# Fitting a nanobody to the helix and strand of a HicB antitoxin

A binder at this site had to satisfy two kinds of chemistry at once. The target, a bacterial HicB family antitoxin, presented a greasy helical face bordered by charged side chains, and beside it a strand whose backbone offered hydrogen bonds.

Target sequence: MNTMTLDGFTAIITYDPDKDWFRGVIQGLNGTADFHGRSPEELRREFKASLDFFRAMCEKHGRPVRKPASGKFMVLMSPELHELAATAAQAEGTSLNALVERAIRHELSGH

Starting nanobody: QVQLVETGGGLVQAGGSLRLSCAASGNNFRDLAFGWYRQAPGKQRELVAAILSSGSTFYADSVQGRFTISRDNAKNAVYLQMNSLTPEDTAVYFCNAIGTRGKDISKAKEYWGQGTQVTVSS

A model of the two together, with the target as the first chain:
């Protein structure tokens, strides 16, 4: 997967065969923004222009730039892993939710 | 100064389409970024779509894949094609313009149209 980063935002870069150029789509915004270019230098410039515009408009109108996460999501896992995790949480005197959150924090902080 | 006039609003059944137009008069159309905003009764005005002078676009999640913004520099016009409309799209739609060549877009002068009503019946 081809990506480009700027100011903590990631854009996914794909080739557009109809236009013979590359398209970037910025991830994590409160919406969808794109940009285009025929070289890495042009893509970075257009990425910055698109991101700067969106952030400025959000600031000007008092709106969040990033899509807020709800803090809720579904995780699908094997029944065996689910049972092991539930048992471990019980043994620790914590909830399965707390165990999962701790595991995710550990994975993100150690790497 | 820039003046903006929206047209193309109206009443449409759910699943239908409308095309909004924004005619811009004034100087330096090519240097402006344009946006379509909408405001439903009792709600804050929200950015629906934007198009920069470069042609780069932005879409709110609620309209992604259904709405398309475009600009025609020769006609000094901006368009919003709205497909697969739902009653939740009912609002007054405003055309907006802002200069993007300055260093501080947050302080740039914005220009607004008077708005056009879009009503989507179920």
């Amino acid at each position: 997967m081809n990506t480009m980063t700027l100011d903590g935002f990631t854009a996914i870069i794909t080739y557009d065969p109809d236009k013979d150029w590359f398209r970037g789509v910025i991830q994590g915004l409160n919406g969808t923004a794109d940009f285009h270019g025929r070289s890495p230098e042009e893509l970075r410039r257009e990425f910055k222009a698109s991101l700067d515009f969106f952030r400025a408009m959000c600031e000007k109108h008092g709106r969040p730039v990033r899509k807020p996460a709800s803090g809720k999501f579904m995780v699908l896992m094997s029944p065996e892993l689910h049972e092991l995790a539930a048992t471990a949480a019980q043994a620790e005197g914590t909830s399965l939710n707390a165990l999962v959150e701790r595991a995710i924090r550990h994975e993100l902080s150690g790497h | 100064q820039v003046q903006l006039v929206e047209t193309g609003g109206g009443l449409v059944q759910a699943g239908g389409s409308l095309r909004l137009s924004c005619a811009a008069s004034g100087n330096n159309f090519r240097d402006l970024a344009f946006g379509w905003y909408r405001q439903a009764p009792g709600k804050q005005r929200e950015l629906v779509a934007a198009i920069l002078s470069s042609g780069s676009t932005f879409y709110a999640d609620s309209v992604q894949g259904r709405f398309t913004i475009s600009r025609d520099n020769a006609k000094n016009a901006v368009y919003l094609q709205m497909n697969s409309l739902t009653p939740e799209d009912t609002a007054v739609y405003f055309c907006n313009a802002i200069g993007t060549r300055g260093k501080d877009i947050s302080k740039a002068k914005e220009y607004w149209g008077q708005g056009t009503q879009v009503t989507v019946s179920s």

All structures and binding outcomes here are predictions, with no measured affinities behind them. Numbering runs sequentially along each chain rather than following an antibody scheme.

At the start, the binder's CDR2 loop paired with target strand residues T32 and D34, all three CDRs touched target F53, and CDR3 reached toward target K60 and H61. Each variant was built on the best design so far, called the parent. Changes always refer to the binder.

## 1. T57G

With T57G, the binder was expected to bind far less tightly. In CDR2, T57 had hydrogen-bonded to target D34 through both backbone and side chain. Glycine may have loosened the loop in this parent, but the variant had no reliable pose to inspect.

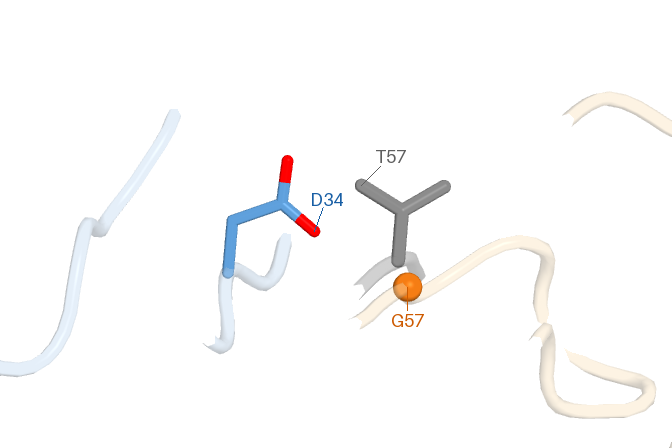
T57G beside target D34, with the old side chain gray, the new one orange and target residues blue. Only one of the repeated predictions is pictured each time, with dashes for its possible hydrogen bonds; some don't hold up in repeat predictions, and the text doesn't count them.

## 2. F58M

The F58M variant's affinity was estimated to be higher than the parent's. The CDR2 phenylalanine had rested against target G31 and F54, whereas methionine reached target A33, S50, F53 and F54. A flexible chain probably fitted between strand and helix better than a rigid ring. CDR2 also gained hydrogen bonds to target H36 and T32, although CDR3 lost its backbone bonds to target K60. F58M was carried forward.

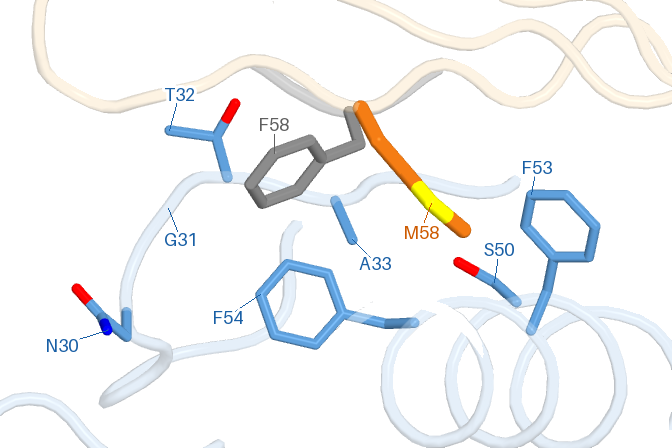
F58M among target G31, A33, S50, F53 and F54.

## 3. L52N

Variant L52N, modelled against the target, showed a large loss in affinity. Like leucine, asparagine at this CDR2 position lay against target F53, while the new bonds to target H36 and T32 disappeared. The polar amide may have fitted poorly with the loop as it then stood.

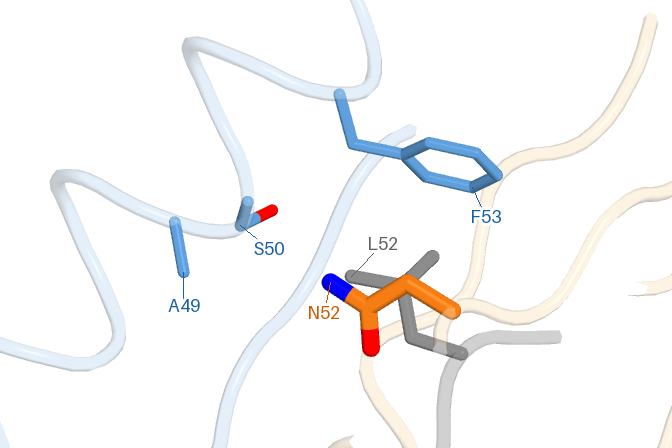
L52N near target A49, S50 and F53.

## 4. S56G

The prediction for S56G was a setback. The CDR2 serine had hydrogen-bonded to the backbone of target D34, which glycine only grazed. Binder S54 also lost its bond to target H36, so this parent may have relied on the serine to position the loop.

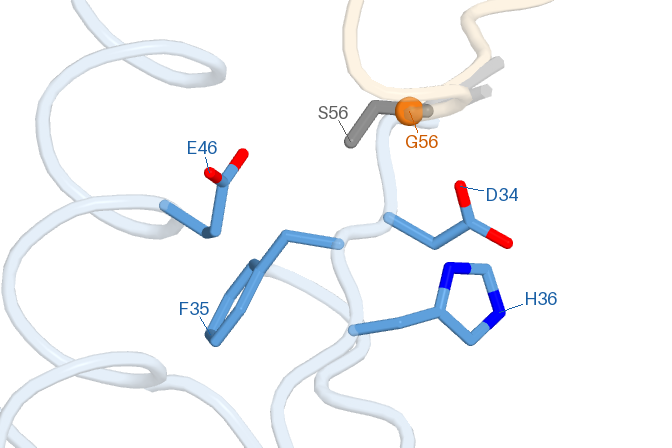
S56G near target D34, F35 and H36.

## 5. L52S + G55L + Y59F + I98L

With L52S + G55L + Y59F + I98L, predicted binding was much weaker. Binder S52 still touched target F53, and the added leucine at 55 merely brushed target D34 and H36. F59 kept its backbone pairing with target T32 but lost a further bond to it. In CDR3, L98 met target M57 as isoleucine had. No single change could be blamed.

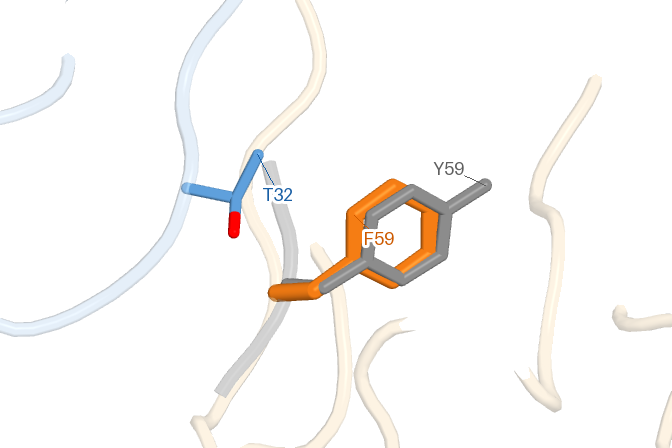
Y59F beside target T32.

## 6. T57I + E110S

Affinity for T57I + E110S was estimated to be far below the parent's. Isoleucine preserved the backbone bonds to target D34 but replaced a hydrogen-bonding hydroxyl with hydrocarbon beside that acid. In CDR3, serine gave up the salt bridge from E110 to target K60. Either loss could have mattered.

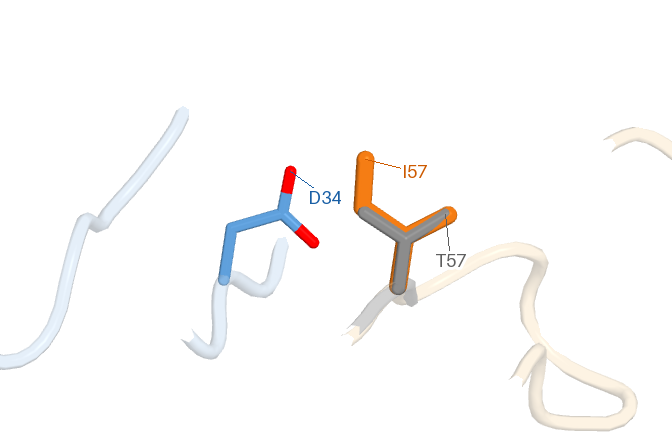
T57I beside target D34.

## 7. L52Y + T57A + I105V + E110N

Modelling L52Y + T57A + I105V + E110N gave a large drop in affinity. The changes added bulk beside target F53, removed the hydroxyl facing target D34, shortened a CDR3 side chain on target F53 and A56, and neutralized the partner of target K60. With no trustworthy pose, the cause remained open.

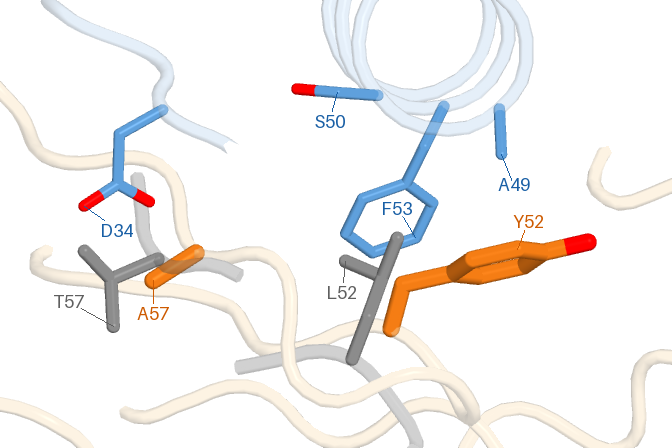
T57A and L52Y with target D34, A49, S50 and F53.

## 8. S54G + T57S + Y59F + E110S

For S54G + T57S + Y59F + E110S, the computed result was a major setback. Binder S57 and F59 kept their hydrogen bonds to the target strand. However, G54 lost the bonds to target E46 and H36, and S110 lost the salt bridge to target K60, making those changes the likelier culprits.

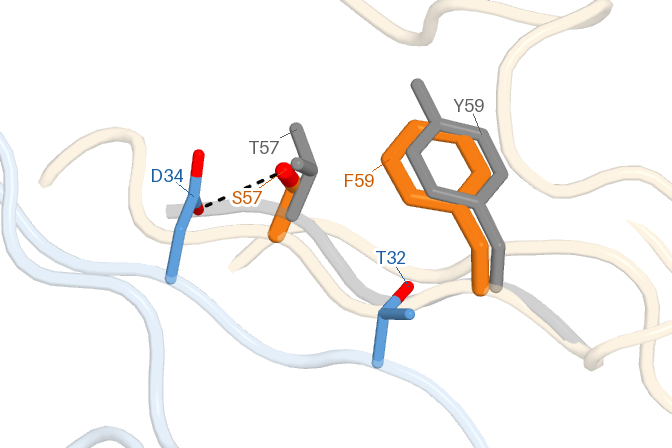
T57S and Y59F along target T32 and D34.

## 9. L52N + T57G

With L52N + T57G, the binder was expected to bind more tightly. Binder N52 stayed on target F53, and G57 kept the backbone bonds to target D34. Nearby, binder A50, S56 and M58 gained contacts with target F53, F35 and M57, respectively.

Each change had fared badly alone, though T57G had only been tried before F58M. Glycine perhaps let the loop settle in a way that accommodated asparagine. Both were carried forward.

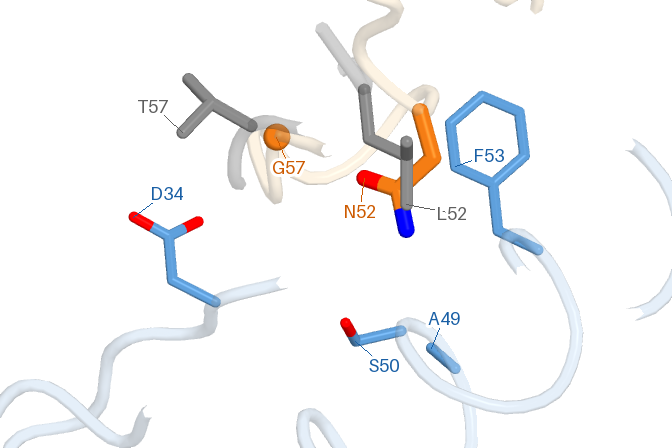
T57G and L52N with target D34, A49, S50 and F53.

## 10. G57H + Y59N

The estimated affinity of G57H + Y59N was much lower than the parent's. Histidine added contacts with target D34, and both positions stayed paired with the strand. Yet target T32 lost its packing against the binder's tyrosine ring and framework Q64, and binder S56 left target F35. Extra hydrogen bonds apparently could not compensate.

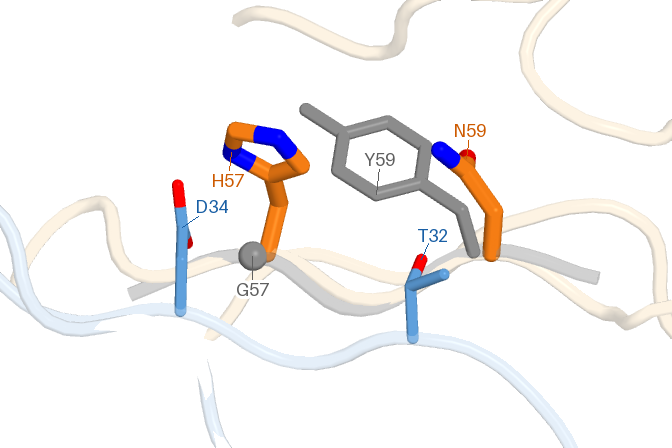
G57H and Y59N along target T32 and D34.

## 11. I51K + I105M

Variant I51K + I105M showed a steep loss in computed affinity. Binder position 51 remained marginal to target F53, while M105 kept target F53 and A56 and added K60. Binder S56 again left target F35. These contacts explained little, though lysine may have disturbed the base of CDR2.

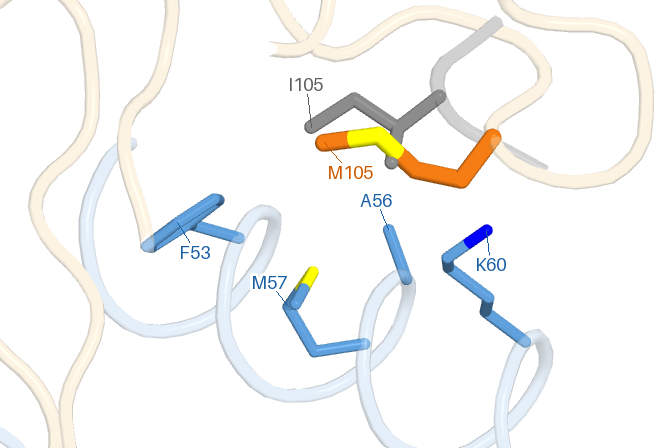
I105M beside target F53, A56 and K60.

## 12. I51Y + N52M + Y59G + S106R

The forecast for I51Y + N52M + Y59G + S106R was a severe setback. The binder adopted a different pose, with Y51 on target D34, M52 on target S50, F53 and M57, and R106 in a salt bridge with target E59. G59 bonded to target R23 instead of pairing with T32. The new contacts evidently did not make up for the original arrangement.

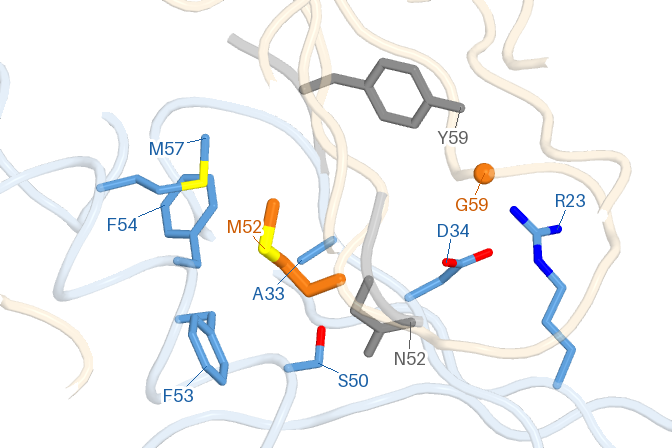
N52M and Y59G near target R23, S50, F53 and M57, with the old binder laid onto the new pose.

## 13. I98L + S106P

With I98L + S106P, the binder was expected to bind about as tightly as before. In CDR3, L98 touched target K60 as well as M57. Proline lay against target A56, E59 and K60, where serine had hardly reached E59. The broader contact brought no clear benefit, and the parent stayed.

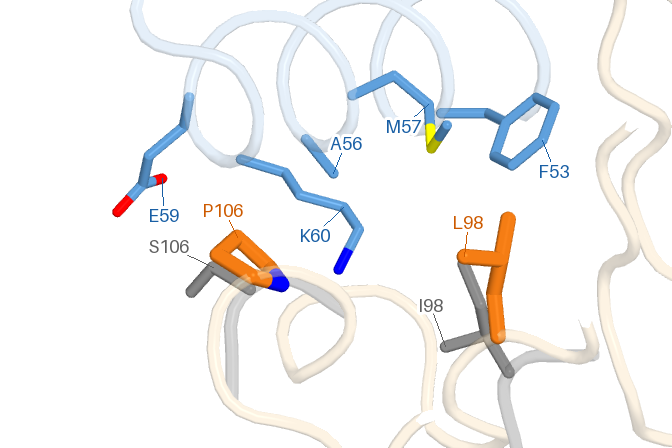
I98L and S106P near target A56, M57, E59 and K60.

## 14. N52G + S106G

Affinity for N52G + S106G was estimated to fall far short of the parent's. G52 largely lost touch with target F53, G106 made no lasting contact, and binder S56 left target F35. Since S106 had offered little contact, uncovering F53 was the more plausible cause, although added flexibility could also have contributed.

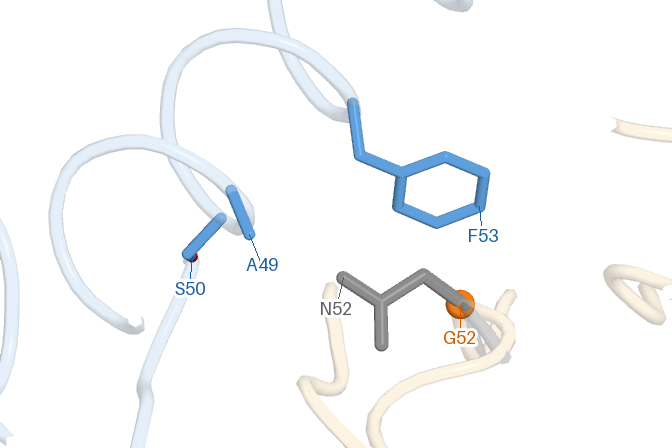
N52G near target A49, S50 and F53.

## 15. S53T + S56G + I98L + R101G

Variant S53T + S56G + I98L + R101G showed a predicted gain in affinity. Binder position 53 stayed clear of the target, G56 gave up packing on target F35 and S50, and L98 only skimmed target M57 and K60. G101 faintly touched target F53, where arginine had made no steady contact, and binder I105 shifted from target F53 to K60.

The contacts did not explain the gain, which may have reflected loop shape. All four changes were carried forward, including S56G, which had been a setback alone in an earlier parent.

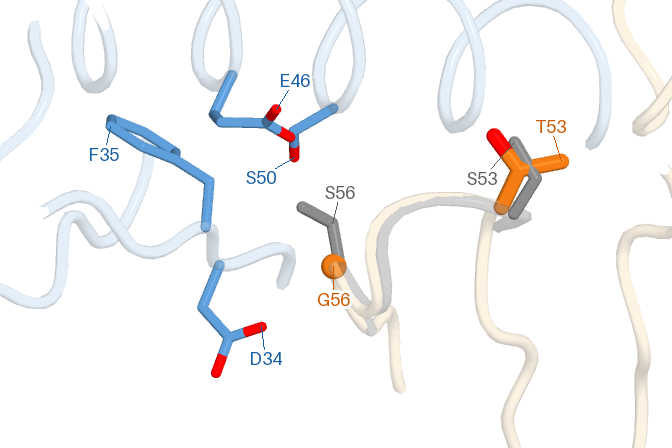
S56G and S53T near target D34, F35, E46 and S50.

## 16. S54D + L98I + G102S + I105R

The modelled outcome for S54D + L98I + G102S + I105R was a large setback. Aspartate replaced a hydrogen bond to target E46 with a nearby like charge. Binder R105 lost the packing on target A56 and K60, perhaps repelled by the lysine. I98 made firmer contact with target M57 and K60, but S102 made no steady contact, and framework L47 left target H61.

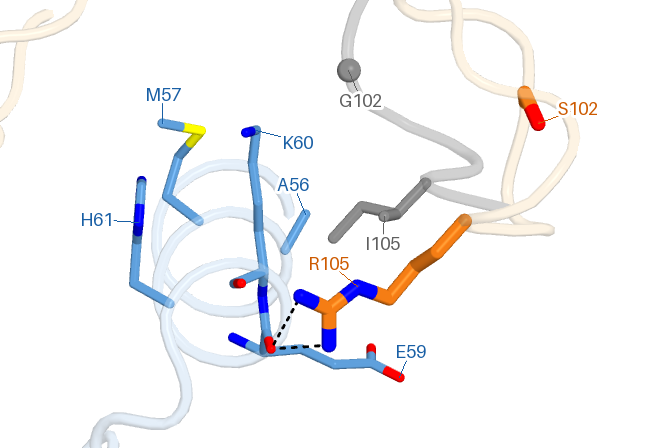
I105R and G102S near target A56, E59 and K60.

## What this target wants

The best design was variant 15, which carried L52N + S53T + S56G + T57G + F58M + I98L + R101G. It had a confidently modelled interface and was predicted to bind far better than the start.

Final sequence: QVQLVETGGGLVQAGGSLRLSCAASGNNFRDLAFGWYRQAPGKQRELVAAINTSGGGMYADSVQGRFTISRDNAKNAVYLQMNSLTPEDTAVYFCNALGTGGKDISKAKEYWGQGTQVTVSS

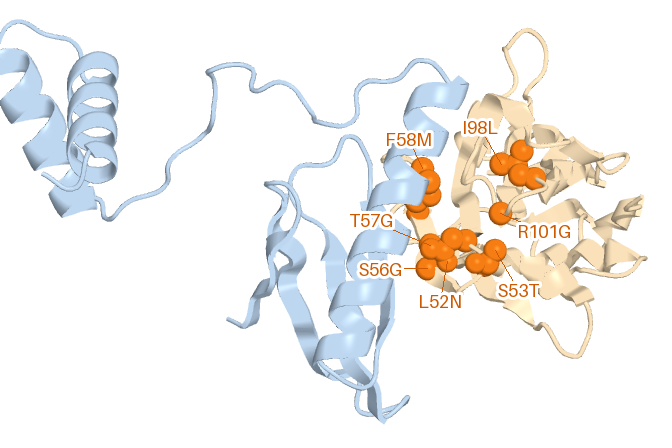
The final complex, with the target pale blue, the binder pale orange and side chains that differ from the start as orange spheres.

The predictions favored a flexible hydrophobic side chain at binder position 58, where methionine covered target A33, F53, F54 and M57. Binder A33, A50 and N52 also covered target F53. Along the strand, they favored backbone pairing from binder 57 and 59 to target D34 and T32, with tyrosine at 59. Asparagine at 52 and glycine at 57 were favored only as a pair.

Around that core, the best design kept a hydroxyl at binder 54 for target E46, acids at 61 and 110 for target K67 and K60, and isoleucine at 105 against target A56 and K60. Framework Y37 and L47 supported target H61.

The predictions argued against like charges facing target E46 or K60, removing the acid at binder 110, and placing bulk at 57 or losing the side chain at 52, though all these warnings came from combined changes. More contacts did not reliably mean better predicted binding, and the value of a CDR2 change could depend on the residues around it.